The starting design is a nanobody that lays its CDR3 loop along a strand of its target, a glutaredoxin domain-containing protein from Methanothrix. All structures and binding effects described here are computed rather than measured, and may be mistaken.

Target sequence: MMERRALPGQILREDKMRKNILYAKRDCENGKRLARLLERAKLKFEKRDLESNEAISQLKSLGICSITSPVLLMDDNPIRFLDSSCFRTIGDKDLLAMIR

Starting nanobody: QVQLVESGGGLVQAGGTLKLSCAASGSISSIALMAWYRQAPGKQRELVASITDDGKMTYADSVKGRFTISKDNAENTLYLRMNSLKPEDTAVYYCKALQQEGRGYTLYWGQGTQVTVSS

Backbone model:
């Protein structure tokens, strides 16, 4: 089935839609698990590397100071996020319900 | 939803005192932490002080001994008493609430209140 519109993704970011951002270290198994879950569910998200100074600075500017991998940010109004402690207690079904 | 409204900012001479207030309203029973942040022109927003729902307080090194965070649970109001103010304390001060309702976190910010400390 053809999309009605195919545009360069970088230019037409969903400015009025919620953006999901996954912050994780490269070798984080929980980060990889979450990325695969989001991909299987066909949920759009952007990955950022928690080992970068830019990603750490972004999270700190939002007031997220206890930074452990992974963090899923739902850049909504208000901003929501899940940190590493949430992923140990939330099953995949419930996690997807929170994101959707 | 939680709404945060700051007040109490203004112009004060160095060595002076101000008390900031942040009134919280809405679904406030699930707030796990409240905090004061500040942002000076050209700088990143930085933590000033925080208080958890069980009363644990944290202060930035630059304000220890001068600033006191407190919360009135009956009135759902966060306070910052600022003593011995210095020009470097000049900033917009923001109230933050971290809400947790079992499945994750929601961040709320107030609109900020200006504090200006003159020499």

Numbering runs sequentially along each chain, not by an antibody scheme. The binder's Tyr105 and Leu107 form backbone hydrogen bonds with target Phe81 and Ile79, respectively. Around them, binder Leu98 meets target Phe81, binder Thr106 and Tyr108 rest on target Pro78, and binder Arg103 reaches target Met98. The binder's Tyr37, Lys96 and Trp109 gather at target Leu62 and Gly63, where a helix gives way to a loop. Each substitution is made in the incumbent, the best design so far, and judged against it.

Round 1 changes threonine 106 to isoleucine, and the variant ranks lower. Threonine lies against target Pro78 and Arg80, whereas the isoleucine variant cannot be placed reliably. The larger side chain may fit poorly there.

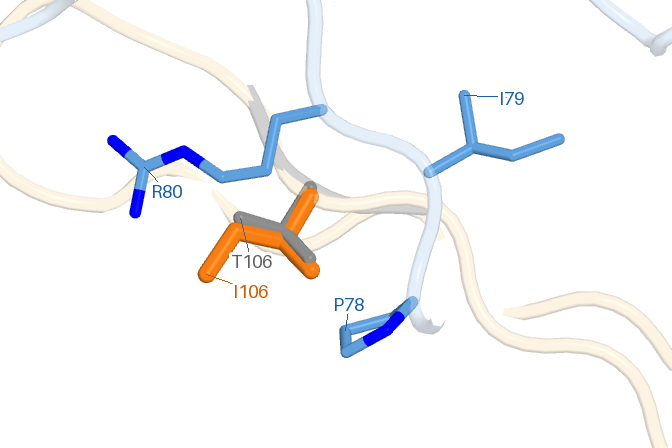
Threonine 106 (gray) to isoleucine (orange), with target Pro78, Ile79 and Arg80 in blue. These views use one predicted model apiece and draw its polar contacts as dashes; the text follows the consensus of the predictions, so the two can differ.

In round 2, glutamate 101 to arginine is computed to be unfavorable. The glutamate has no lasting contact with the target and the variant has no dependable pose, so contacts do not explain the cost of this charge reversal.

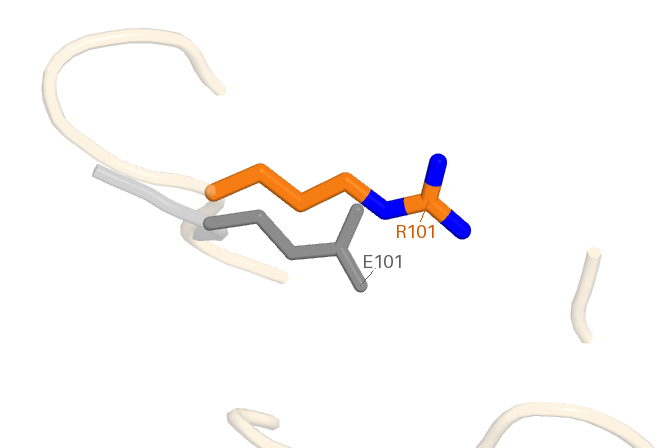
Glutamate 101 to arginine, overlaid on the earlier pose, with no target residue near enough to draw.

Round 3 takes lysine 96 to tyrosine, and the modelled interaction gets stronger. Both side chains, at the base of CDR3, hydrogen-bond to the backbone of target Gly63, but tyrosine also packs against that residue. Glycine leaves its backbone accessible, and a ring covering it plausibly supplies the gain. This variant becomes the incumbent.

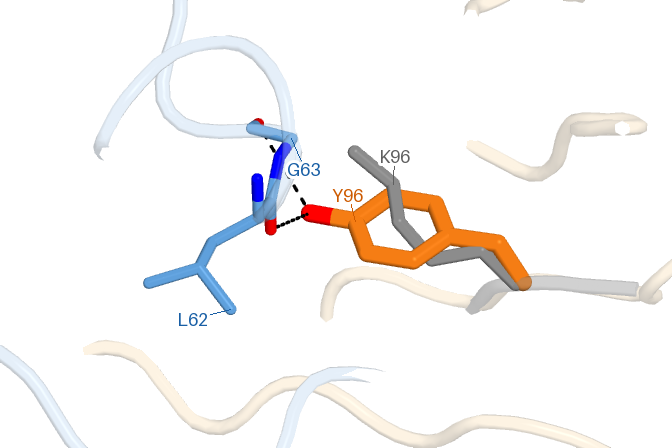
Lysine 96 to tyrosine beside target Leu62 and Gly63, with the old binder overlaid on the new pose.

Arginine 103 to tryptophan, in round 4, leaves the ranking about level. In the incumbent, arginine hydrogen-bonds to target Thr89 and leans on Ile90. Tryptophan gives up the bond and spreads over target Cys86, Ile90 and Met98, apparently an even exchange. Arginine stays.

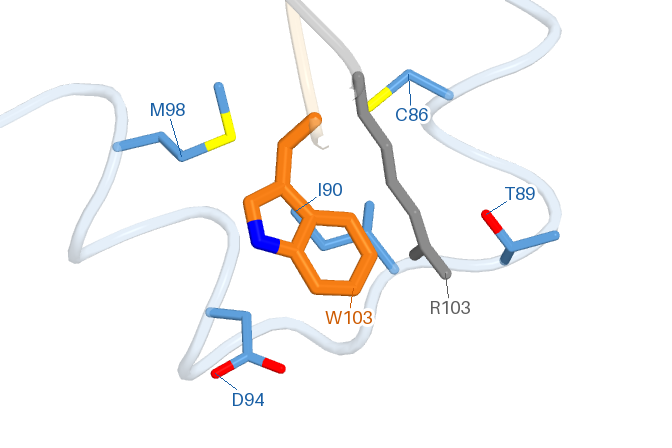
Arginine 103 to tryptophan among target Cys86, Thr89, Ile90 and Met98.

Round 5 changes tyrosine 105 to aspartate, which is predicted to be severely damaging. The backbone bond and packing with target Phe81 survive, but the new carboxylate sits close to target Asp83. Repulsion between the negative charges is the likely cause.

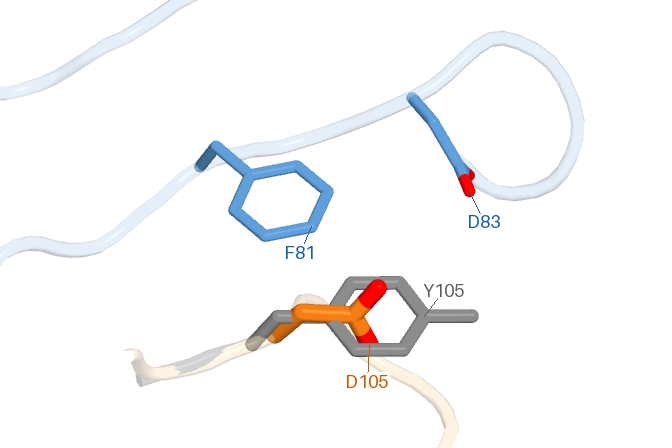
Tyrosine 105 to aspartate, with target Phe81 and Asp83.

In round 6, arginine 103 to phenylalanine is predicted to be tolerated, without gain. The ring loses the hydrogen bond to target Thr89, keeps Ile90 and adds Met98. Nonpolar contact again seems to compensate, and the incumbent stands.

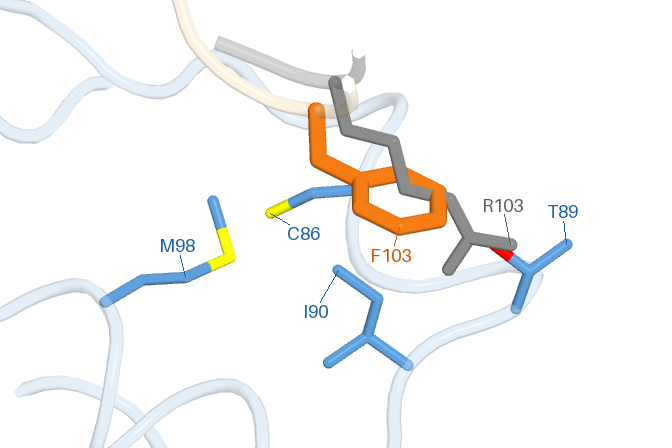
Arginine 103 to phenylalanine near target Cys86, Thr89, Ile90 and Met98.

For tyrosine 105 to lysine, in round 7, the predicted effect is positive. Lysine preserves the backbone bond and packing with target Phe81, while lying against Asp83 and forming a salt bridge with it. Set beside the aspartate result, this suggests that charge complementarity matters here. Binder Arg103 also gains packing on target Cys86 and hydrogen bonds to the backbones of Cys86 and Arg88, which may contribute. Lys105 is carried forward.

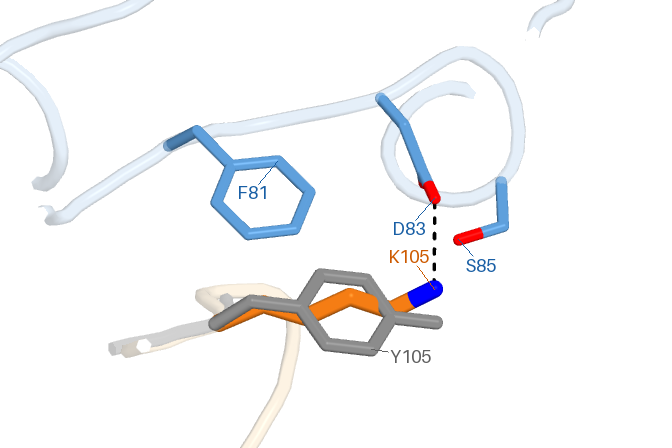
Tyrosine 105 to lysine, with target Phe81, Asp83 and Ser85.

Round 8 converts leucine 107 to isoleucine, and the design ranks higher. Either isomer keeps the backbone bond to target Ile79 and nestles among the target's Ile64, Ile79 and Phe81, but isoleucine touches Gly63 instead of Leu62. With size and hydrophobicity nearly constant, the advantage probably comes from branching closer to the backbone. Ile107 joins the incumbent.

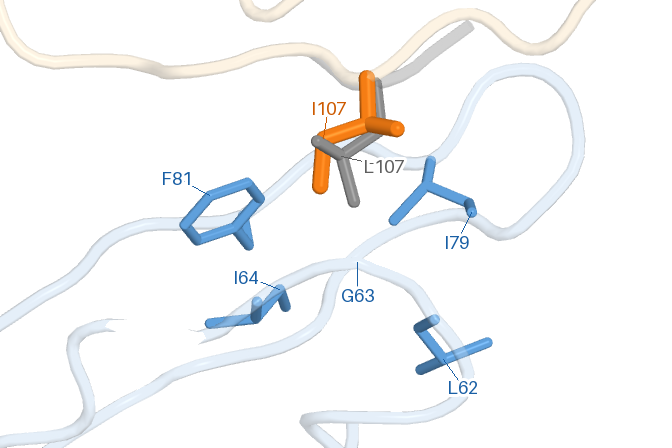
Leucine 107 to isoleucine among target Leu62, Gly63, Ile64, Ile79 and Phe81.

Round 9 repeats arginine 103 to phenylalanine in this new background, and the predicted effect is neutral. Arginine now bonds to the backbones of target Cys86, Arg88 and Thr89. Phenylalanine cannot, yet it retains the packing on target Cys86, Ile90 and Met98. Those bonds may add little net benefit, perhaps because water satisfies the same groups. Arginine is retained.

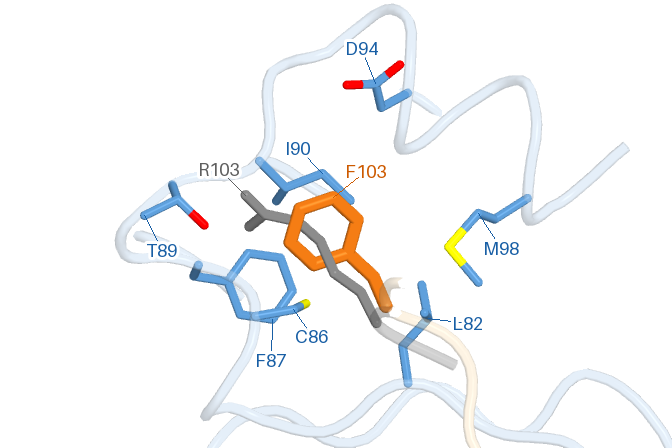
Arginine 103 to phenylalanine, with surrounding target residues including Cys86, Thr89, Ile90 and Met98.

Isoleucine 107 to glutamate, in round 10, is computed to be highly unfavorable. Isoleucine occupies the hydrophobic patch of target Ile64, Ile79 and Phe81, and with glutamate no convincing arrangement of the complex emerges. Burying a charge there would presumably strip away its water without offering a partner.

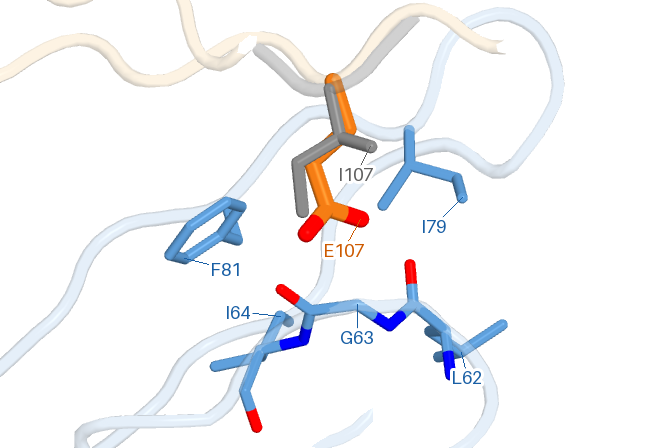
Isoleucine 107 to glutamate, overlaid on the earlier pose near target Ile64, Ile79 and Phe81.

Round 11 changes isoleucine 31 to leucine, and the modelled interaction is essentially unchanged. Neither side chain at this CDR1 position engages the target consistently, which fits the outcome. The substitution is not kept.

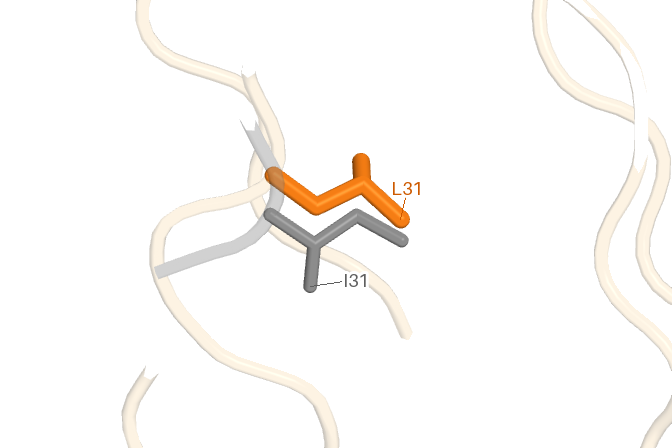
Isoleucine 31 to leucine, with no target residue close enough to show.

With leucine 98 to glutamate in round 12, the modelled interaction gets much weaker. The contact with target Phe81 disappears and the binder shifts. Its Lys105 picks up a hydrogen bond to target Ser85, but its Arg103 loses packing on target Cys86 and the bonds to the Cys86 and Arg88 backbones. Leucine's nonpolar contact therefore appears to help position the rest of the loop.

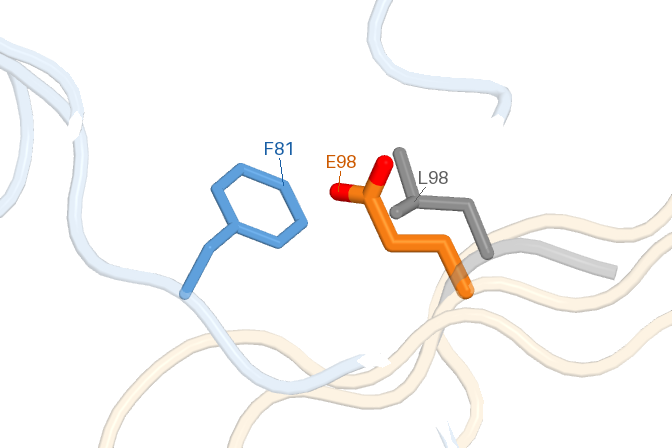
Leucine 98 to glutamate beside target Phe81.

In round 13, tyrosine 108 to asparagine has a negative predicted effect. The ring rests on target Pro78, which asparagine only grazes. Binder Tyr37 gains contact with target Gly63, but binder Ile107 loses it, and binder Trp109 loses a hydrogen bond to the target's Leu62 backbone. Aromatic rings pair well with proline, and this pairing may steady its neighbors.

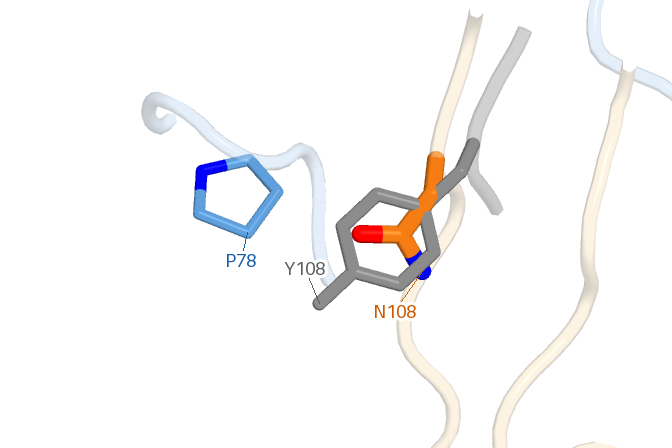
Tyrosine 108 to asparagine beside target Pro78.

Round 14, threonine 106 to valine, ranks about the same as the incumbent and is not adopted. Valine keeps the contact with target Pro78 and adds Arg80. It resembles threonine in shape but lacks the hydroxyl, so the earlier isoleucine result more likely reflects bulk than lost polarity, although the background differs.

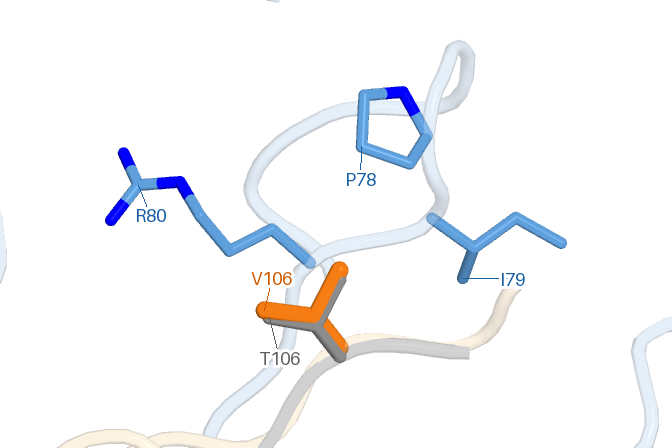
Threonine 106 to valine, with target Pro78, Ile79 and Arg80.

Tyrosine 108 to phenylalanine is computed to be neutral in round 15. Both rings lie on target Pro78. Together with the asparagine result, this implies that the ring matters and its hydroxyl is dispensable. Tyrosine remains.

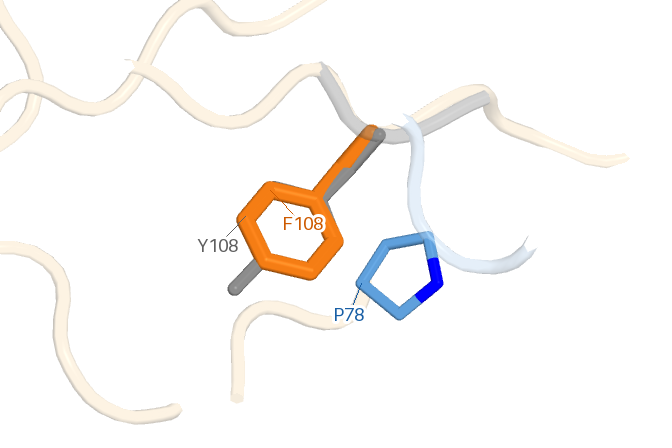
Tyrosine 108 to phenylalanine beside target Pro78.

Round 16 takes arginine 103 to tyrosine, with no appreciable change in rank. Tyrosine covers the same target Cys86, Ile90 and Met98 and hydrogen-bonds to Thr89, but lacks the bonds to the Cys86 and Arg88 backbones. Binder Gln1 also comes to touch target Pro78. The shared packing seems sufficient, and the incumbent holds.

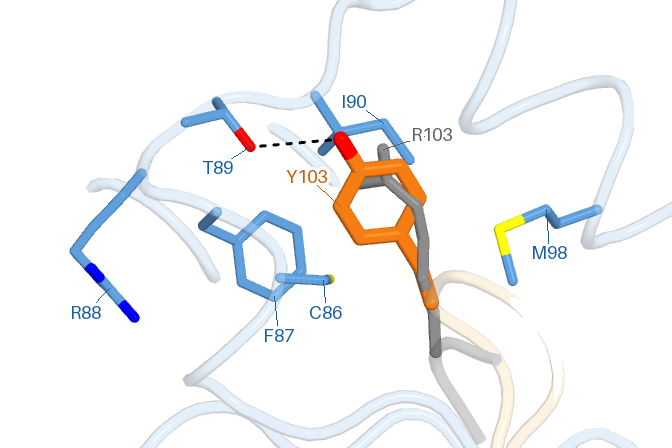
Arginine 103 to tyrosine among target Cys86, Arg88, Thr89, Ile90 and Met98.

In round 17, isoleucine 107 to tyrosine ranks far lower. Isoleucine fits against target Gly63, Ile64, Ile79 and Phe81, whereas the tyrosine variant finds no trustworthy placement. A long ring with a polar tip is probably more than this patch can accommodate.

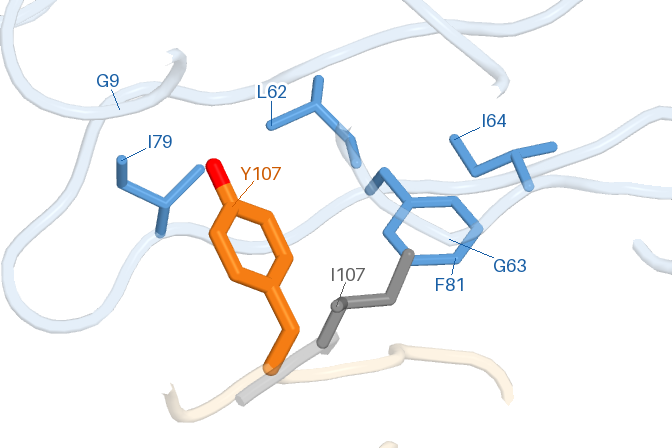
Isoleucine 107 to tyrosine, overlaid on the earlier pose near target Gly63, Ile64, Ile79 and Phe81.

The best design overall is the incumbent from round 8, which combines lysine 96 to tyrosine, tyrosine 105 to lysine and leucine 107 to isoleucine. It ranks far higher than the start, and its interface is predicted with confidence.

Final nanobody: QVQLVESGGGLVQAGGTLKLSCAASGSISSIALMAWYRQAPGKQRELVASITDDGKMTYADSVKGRFTISKDNAENTLYLRMNSLKPEDTAVYYCYALQQEGRGKTIYWGQGTQVTVSS

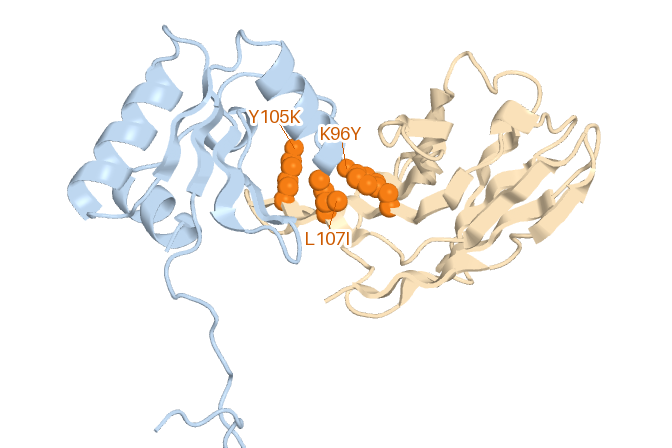
The final complex, with the target pale blue, the binder pale orange and the substituted side chains as orange spheres.

For this target, the predictions favor a CDR3 that pairs its backbone with the target's Ile79 and Phe81 through binder positions 107 and 105. Position 107 does best with an aliphatic side chain, isoleucine ahead of leucine, and position 105 with a positive charge facing target Asp83. Around that core they favor tyrosine at 96 against target Gly63, leucine at 98 on target Phe81, and an aromatic ring at 108 on target Pro78. Binder position 106 accepts threonine or valine, while 103 accepts arginine or an aromatic residue able to reach target Ile90 and Met98. The changes to avoid in the binder, by the same predictions, are above all an acidic residue at 98, 105 or 107 and tyrosine at 107, followed by isoleucine at 106, asparagine at 108 and arginine at 101.